Fitting an antibody to a helical face of a HEAT repeat protein

Greasy side chains gain from being buried, while polar ones pay to shed their water unless they find a new partner. The site considered here presents both kinds, with leucines, phenylalanines and a methionine lying among amides and acids, mostly on helices. It belongs to a HEAT repeat domain-containing protein from a Thorarchaeota archaeon, and the binder is an antibody Fv. Every structure and outcome below comes from computation, not from experiment.

Target sequence: MVDELLREIKSEDQQVVLNAIDRLGILPDSDATSALTACLKDPRYMVRLFAAVQLGERKDPSAIPSLIESLHDSSLFVRQTAAGALENIGGPKALAAVKKAEAEGLLLDELPDGIILGPV

Starting binder: VH: QVQLQQSAAELARPGASVKMSCKASGYNFKIYFMHWIKQRPGQGLEWIGYILPVNGITEYNQKFRDKTTLTADKSSSTAYMQLSSLTSEDSAVYYCARGQDYDTYIDYWGQGTLVTVSA VL: QAVVTQESALTTSPGETVTLTCRSSTGAVTTSNGANWVQEKPDHLFTGLIGGTSTRVPGVPARFSGSLIGDKAALTITGAQTEDEAIYFCALRYSYRLVFGGGTKLTVL

Folding the sequences together gives this model.
Amino acid sequence: MVDELLREIKSEDQQVVLNAIDRLGILPDSDATSALTACLKDPRYMVRLFAAVQLGERKDPSAIPSLIESLHDSSLFVRQTAAGALENIGGPKALAAVKKAEAEGLLLDELPDGIILGPV
Amino acid sequence: QVQLQQSAAELARPGASVKMSCKASGYNFKIYFMHWIKQRPGQGLEWIGYILPVNGITEYNQKFRDKTTLTADKSSSTAYMQLSSLTSEDSAVYYCARGQDYDTYIDYWGQGTLVTVSA
Amino acid sequence: QAVVTQESALTTSPGETVTLTCRSSTGAVTTSNGANWVQEKPDHLFTGLIGGTSTRVPGVPARFSGSLIGDKAALTITGAQTEDEAIYFCALRYSYRLVFGGGTKLTVL
């Protein structure tokens, strides 16, 4: 099961990857957190976004450092998703990181015209 | 295969609210944007906004921000749009439409939900 | 507020090449505007044709192509067919928001 999913997250087909991430999110194994954390570095923003969702829903504190890095992702969608995931996991480091990102304007859902955030 | 089935026509009075639905089938609902578009009789299209169901991220046309609320239920593969404080200007056909990616294309459309606001 | 402008109507004949345009009030249309083209046929039958300026939706006939021409987005139908008679809307993206044009009624005689 996990081995098949680990193979699928390397697919060039984004839909295959996203479906595999969804299934990794509900596996009880702690190895799934490591696999999802690796997906936070995928060049495709939808893959990074979906991995952040699943990491937050798993509520595993071991993902907090990687999700904090994702608060500086080139994609606004990924930054917002990482903040939601950190709030879902909780804890003083996670919540402080989210507040800092908010103060830096990284999580705005509205941008001034002419500003392009990352490769999205 | 891919289908977007929208809820039945609504007849409402000024000041009321309506909530319409868009049931998706034939694809993974969570990973596609769902757009909402307004068409008044004999007029063009107005983009209302979108939602990404996997995480609930939304964006709205500023004209509709105080008028509309977009939500999604991942377990039922259904997107919702609520219109509040209805006026005659809200009488229109409302469409849901699937977007593959933030900046690629909108491909499949629902059949539309007619909203009639009568004084 | 940005305004997106299209020709109100165009007439063509079967086999001819026709180009519909999409102009932005804010300046030249670029790939950042991710132009989308949508077809409306009778009884509110909408289908997507093009997105991201030039990316054809899978299953859309190859006679439909999208591009930038001068400072406008363009939809070109190479070898128009009678079933192409429809209203064509473009939408331009400004940051995270879309604005539709008024639509072009294409008649194929």

Numbering runs sequentially along each chain. Binder residues carry HC or LC for heavy or light chain, and residues without a prefix belong to the target. Each trial is compared with the baseline, the best design so far.

Trial 1 pairs HC F33D in CDR-H1 with LC S32P in CDR-L1, leaving a weaker predicted binder. The ring of HC F33 rests against F77, whereas aspartate finds no steady partner and the pose shifts. LC position 32 makes no lasting contact either way. The lost ring is a plausible cause, but proline could also disturb its loop.

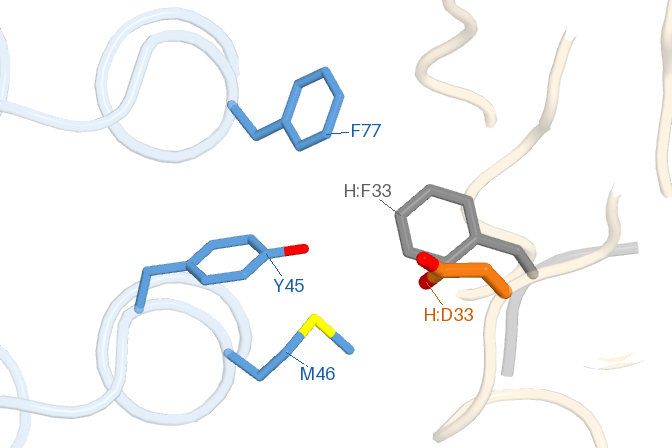
HC F33D is shown near Y45, M46 and F77, with the old side chain gray, the new one orange and target residues blue. The close-ups each come from a single predicted structure, whose polar contacts are dashed; the discussion ignores those that don't recur across predictions.

Trial 2 combines HC Y32A in CDR-H1 with HC V54L in CDR-H2, and the binder is expected to bind less tightly. Alanine gives up the tyrosine's hydrogen bond and packing with Q15. Leucine extends the valine's contact with F50 to L49 and V53, and the pose moves. Either the lost contact or the added bulk could be responsible.

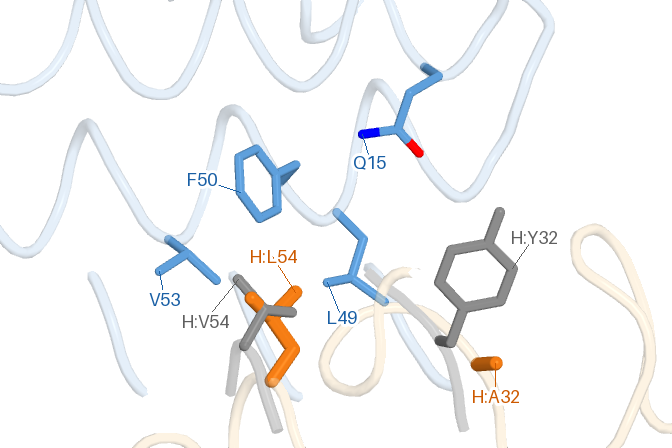
HC Y32A and HC V54L are shown with Q15, L49, F50 and V53.

In trial 3, HC I57E in CDR-H2 reduces predicted binding. The isoleucine lies against F77, and with glutamate the complex cannot be placed reliably. A carboxylate probably makes a poor neighbor for that nonpolar ring.

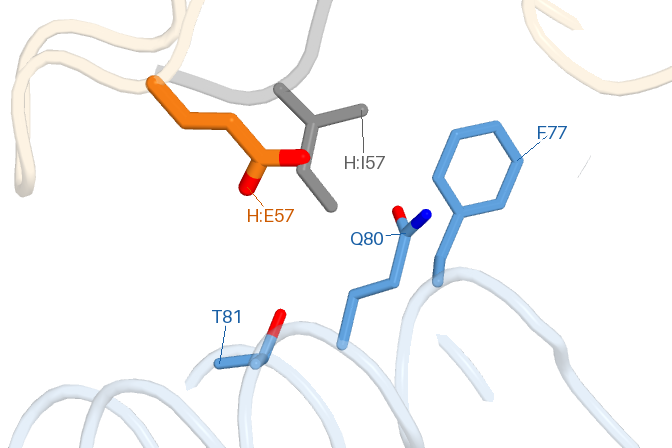
HC I57E is shown with F77, Q80 and T81.

Trial 4 pairs HC Y32L with HC Y102L in CDR-H3, leaving a stronger predicted binder. HC L32 only grazes Q15 and loses the hydrogen bond. HC L102 keeps both of the tyrosine's contacts, a backbone hydrogen bond to Y45 and packing against F77. Elsewhere, HC F33 reaches M46, HC E59 meets F77 and framework residue HC R65 forms a salt bridge with D109, while HC D101 stops packing against Y45. This trial alone cannot divide the credit, and both substitutions enter the baseline.

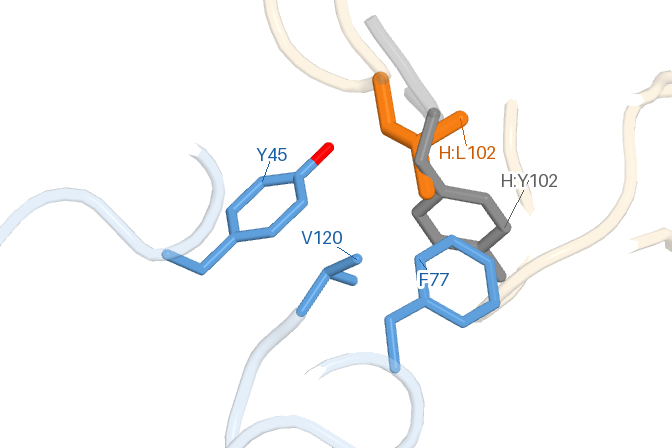
HC Y102L is shown with Y45, F77 and V120.

With HC F33R in trial 5, the binder is expected to bind much less tightly. The phenylalanine touches both M46 and F77, and arginine yields no dependable model of the complex. This hydrophobic spot seems unsuited to charge, which would also fit the aspartate in trial 1.

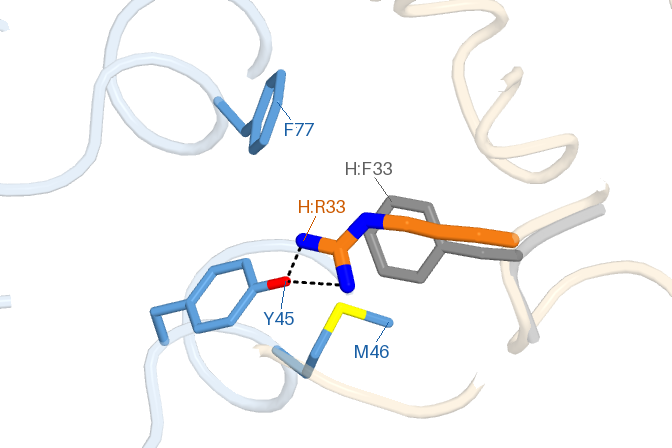
HC F33R is shown with Y45, M46 and F77.

Trial 6 makes HC L102I and HC D103H, both in CDR-H3, and sharply reduces predicted binding. Isoleucine retains the backbone bond and the F77 contact and adds packing against Y45. Histidine also leans on Y45, which the aspartate scarcely reaches. These contacts do not explain the loss, and neither substitution can be singled out.

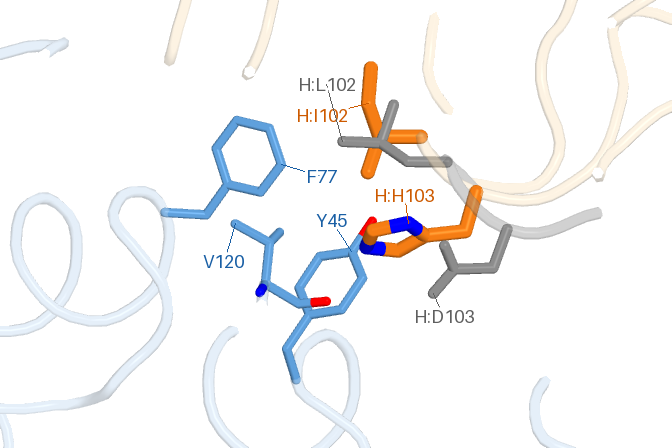
HC L102I and HC D103H are shown with Y45, F77 and V120.

Trial 7 combines HC Y50W in CDR-H2 with LC Y96V in CDR-L3, leaving a much weaker predicted binder. Tryptophan meets F77 as HC Y50 does. LC Y96 hydrogen bonds to the backbone of L76 and covers L76, F77 and V120, but valine keeps only F77. HC F33 and HC E59 also come off F77, and the HC R65 salt bridge opens. The smaller LC side chain is a likely culprit, though the tryptophan may contribute.

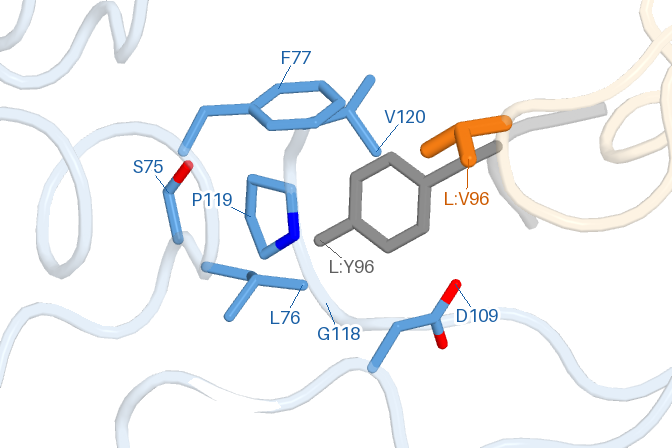
LC Y96V is shown with nearby residues including L76, F77 and V120.

With HC N28S in CDR-H1, the binder in trial 8 is expected to bind far less tightly. Asparagine hydrogen bonds to N19, while serine merely brushes Q15, and HC V54 loses its contact with V53. Serine is polar too, but it appears too short to make the same bond.

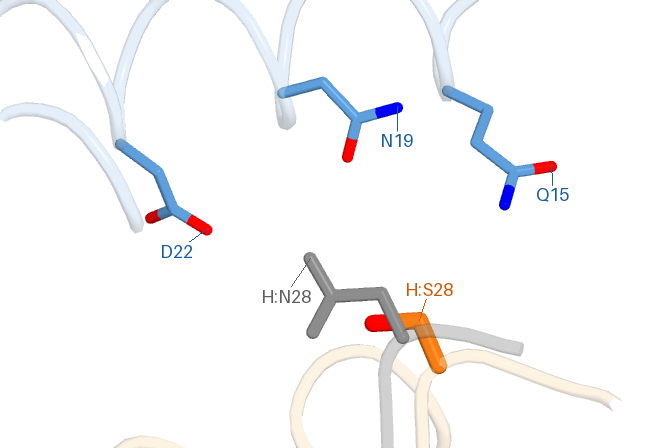
HC N28S is shown with Q15, N19 and D22.

In trial 9, LC Y96K greatly reduces predicted binding. Lysine still lies along L76 and F77 but loses V120 and the bond to the L76 backbone. The HC E59 contact with F77 and the HC R65 salt bridge disappear again. A flexible chain apparently cannot replace a flat ring with a well-placed hydroxyl.

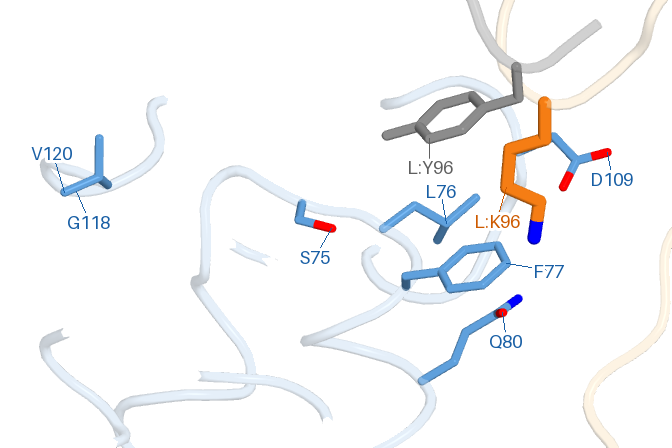
LC Y96K is shown with nearby residues including L76, F77, D109 and V120.

Trial 10 makes HC Q100H and HC D101T in CDR-H3, leaving a far weaker predicted binder. In the baseline, HC Q100 hydrogen bonds to Q15 and HC D101 to Q14. The variant has no trustworthy pose, so its contacts are unknown. Losing either bond could matter, as could a change in loop shape.

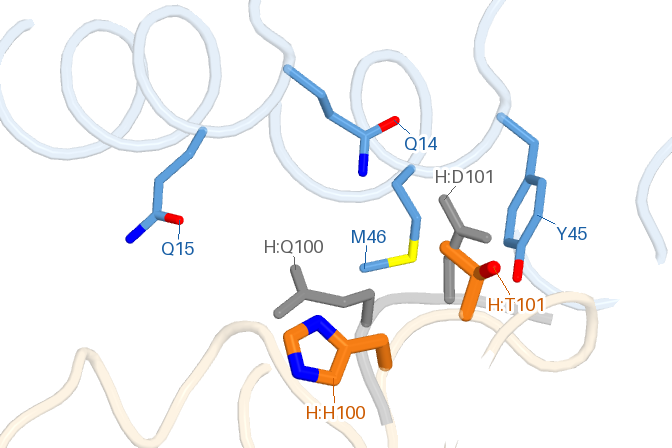
HC Q100H and HC D101T are shown with Q14, Q15, Y45 and M46.

Trial 11 pairs HC N28T with LC R93K in CDR-L3, and the binder is expected to bind much less tightly. Threonine hardly reaches N19 and makes no hydrogen bond. Lysine loses the arginine's faint contact with V120, and HC E59 leaves F77. The result echoes trial 8 and again suggests a need for the amide's reach, although LC R93K may share the blame.

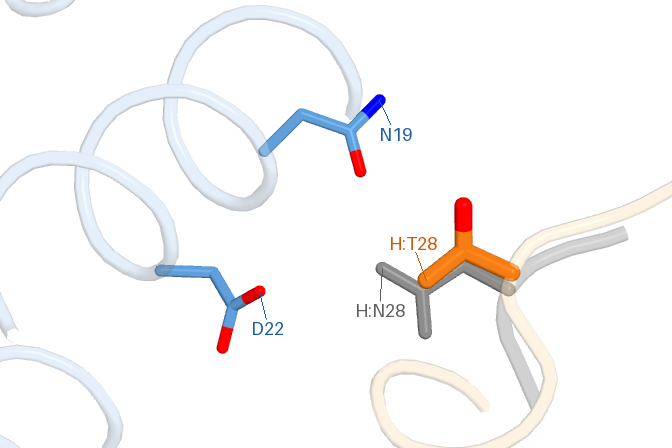
HC N28T is shown with N19 and D22.

In trial 12, HC D101W reduces predicted binding. Tryptophan trades the aspartate's hydrogen bond to Q14 for packing against Q14, Q15, L18 and M46, and LC R93 settles onto V120. The broader contact may not repay the lost bond, especially when it puts a large ring against polar glutamines.

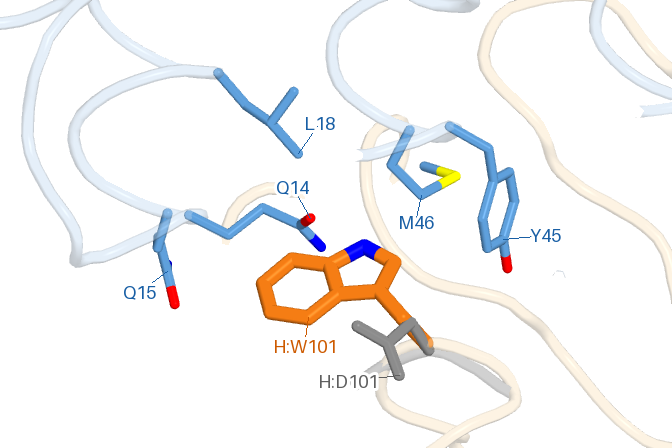
HC D101W is shown with Q14, Q15, L18, Y45 and M46.

HC L102D in trial 13 leaves a much weaker predicted binder. Aspartate stays against F77, but the backbone bond to Y45 breaks and the pose shifts. CDR-H1 suffers too, as HC N28 loses its bond to N19, HC I31 leaves Q15 and HC F33 leaves M46. Charge beside F77 probably unsettles the wider interface.

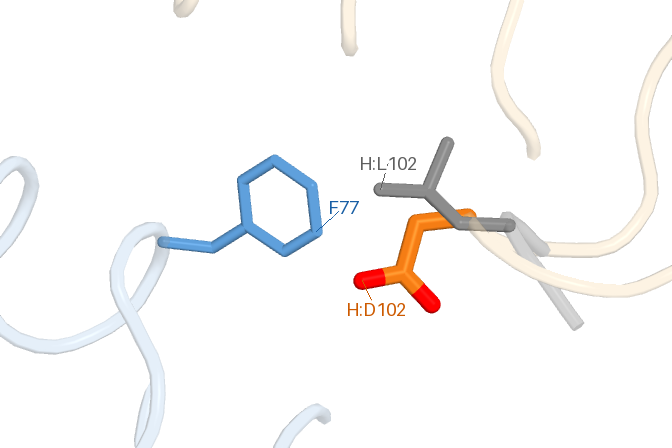
HC L102D is shown with F77, with the old binder laid onto the new pose.

With LC Y96A in trial 14, the binder is expected to bind far less tightly. Alanine keeps only a trace of the V120 contact and none with L76 or F77. The pose moves, HC F33 and HC E59 leave F77, and the HC R65 salt bridge is lost. All three variants at this position forfeit the bond to L76 along with HC contacts, suggesting that the tyrosine helps seat both chains.

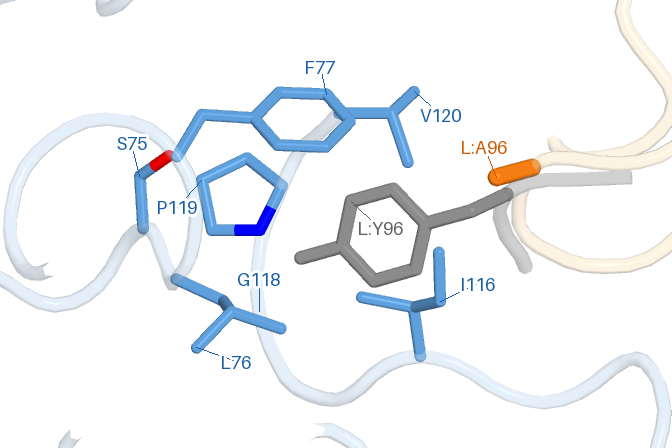
LC Y96A is shown with nearby residues including L76, F77 and V120.

In trial 15, HC L32Y improves predicted binding. Where leucine barely reaches Q15, the restored tyrosine packs against it and hydrogen bonds to it, and this design becomes the baseline. It differs from the start only by HC Y102L, so that substitution evidently drives the gain in trial 4. Leucine may simply fit beside F77 more easily than tyrosine does.

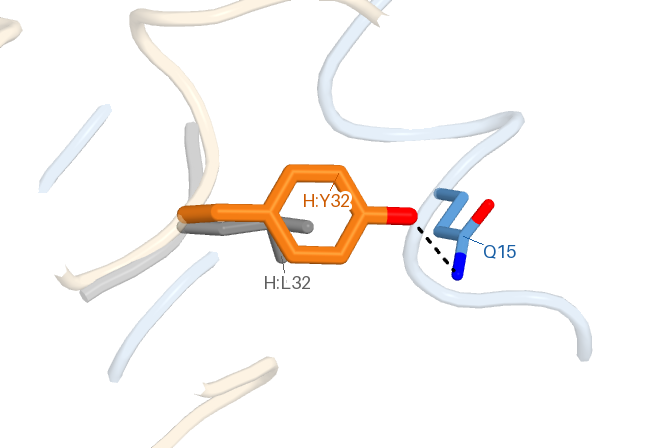
HC L32Y is shown with Q15.

HC Y32P in trial 16 leaves a weaker predicted binder. Proline loses both the packing and the hydrogen bond with Q15, and it also constrains the backbone. Like alanine and leucine, it seems to lack the length and polar tip that suit this glutamine.

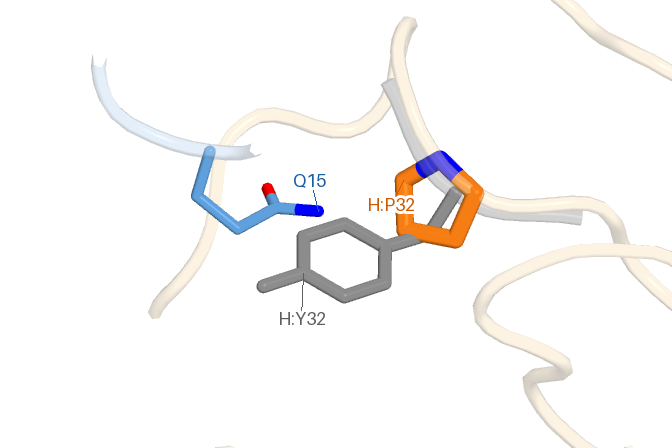
HC Y32P is shown with Q15.

With HC I31N in CDR-H1, the binder in trial 17 is expected to bind more tightly. Asparagine preserves the isoleucine's packing against Q15, L18 and F50 and adds hydrogen bonds to Q15 and N19. An amide probably suits this boundary between greasy and polar surface because it fills similar space while pairing with the target's amides. The substitution is kept.

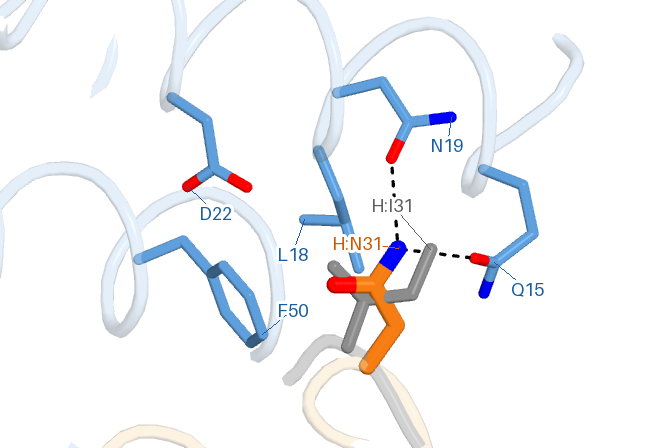
HC I31N is shown with Q15, L18, N19, D22 and F50.

That design is the best overall. It differs from the start by HC I31N and HC Y102L, and is predicted to bind far better, with a confidently modelled interface.

Final binder: VH: QVQLQQSAAELARPGASVKMSCKASGYNFKNYFMHWIKQRPGQGLEWIGYILPVNGITEYNQKFRDKTTLTADKSSSTAYMQLSSLTSEDSAVYYCARGQDLDTYIDYWGQGTLVTVSA VL: QAVVTQESALTTSPGETVTLTCRSSTGAVTTSNGANWVQEKPDHLFTGLIGGTSTRVPGVPARFSGSLIGDKAALTITGAQTEDEAIYFCALRYSYRLVFGGGTKLTVL

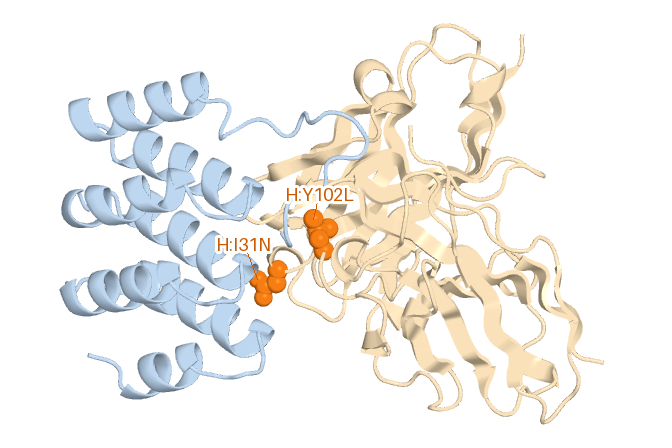
The whole final complex is shown with the target pale blue, the binder pale orange and the side chains that differ from the start as orange spheres.

Against this target, the predictions favor an uncharged, closely fitting cover for F77 and its neighbors. That means phenylalanine at HC 33, isoleucine at HC 57, leucine at HC 102 with its backbone bonded to Y45, and tyrosine at LC 96 reaching the L76 backbone. Along the polar stretch of Q14, Q15 and N19, they favor side chains that can hydrogen bond at the right distance: asparagine at HC 28 and HC 31, tyrosine at HC 32 and aspartate at HC 101.

HC L52 and HC V54 cover M46, L49, F50 and V53 in the final model, and HC K30, HC R65 and LC R97 form salt bridges with D22, E110 and D109, respectively, though no trial isolates their value. The changes to avoid, by these predictions, are adding charge at the positions that cover F77, shortening side chains that reach a polar partner, and exchanging a hydrogen bond for bulk alone.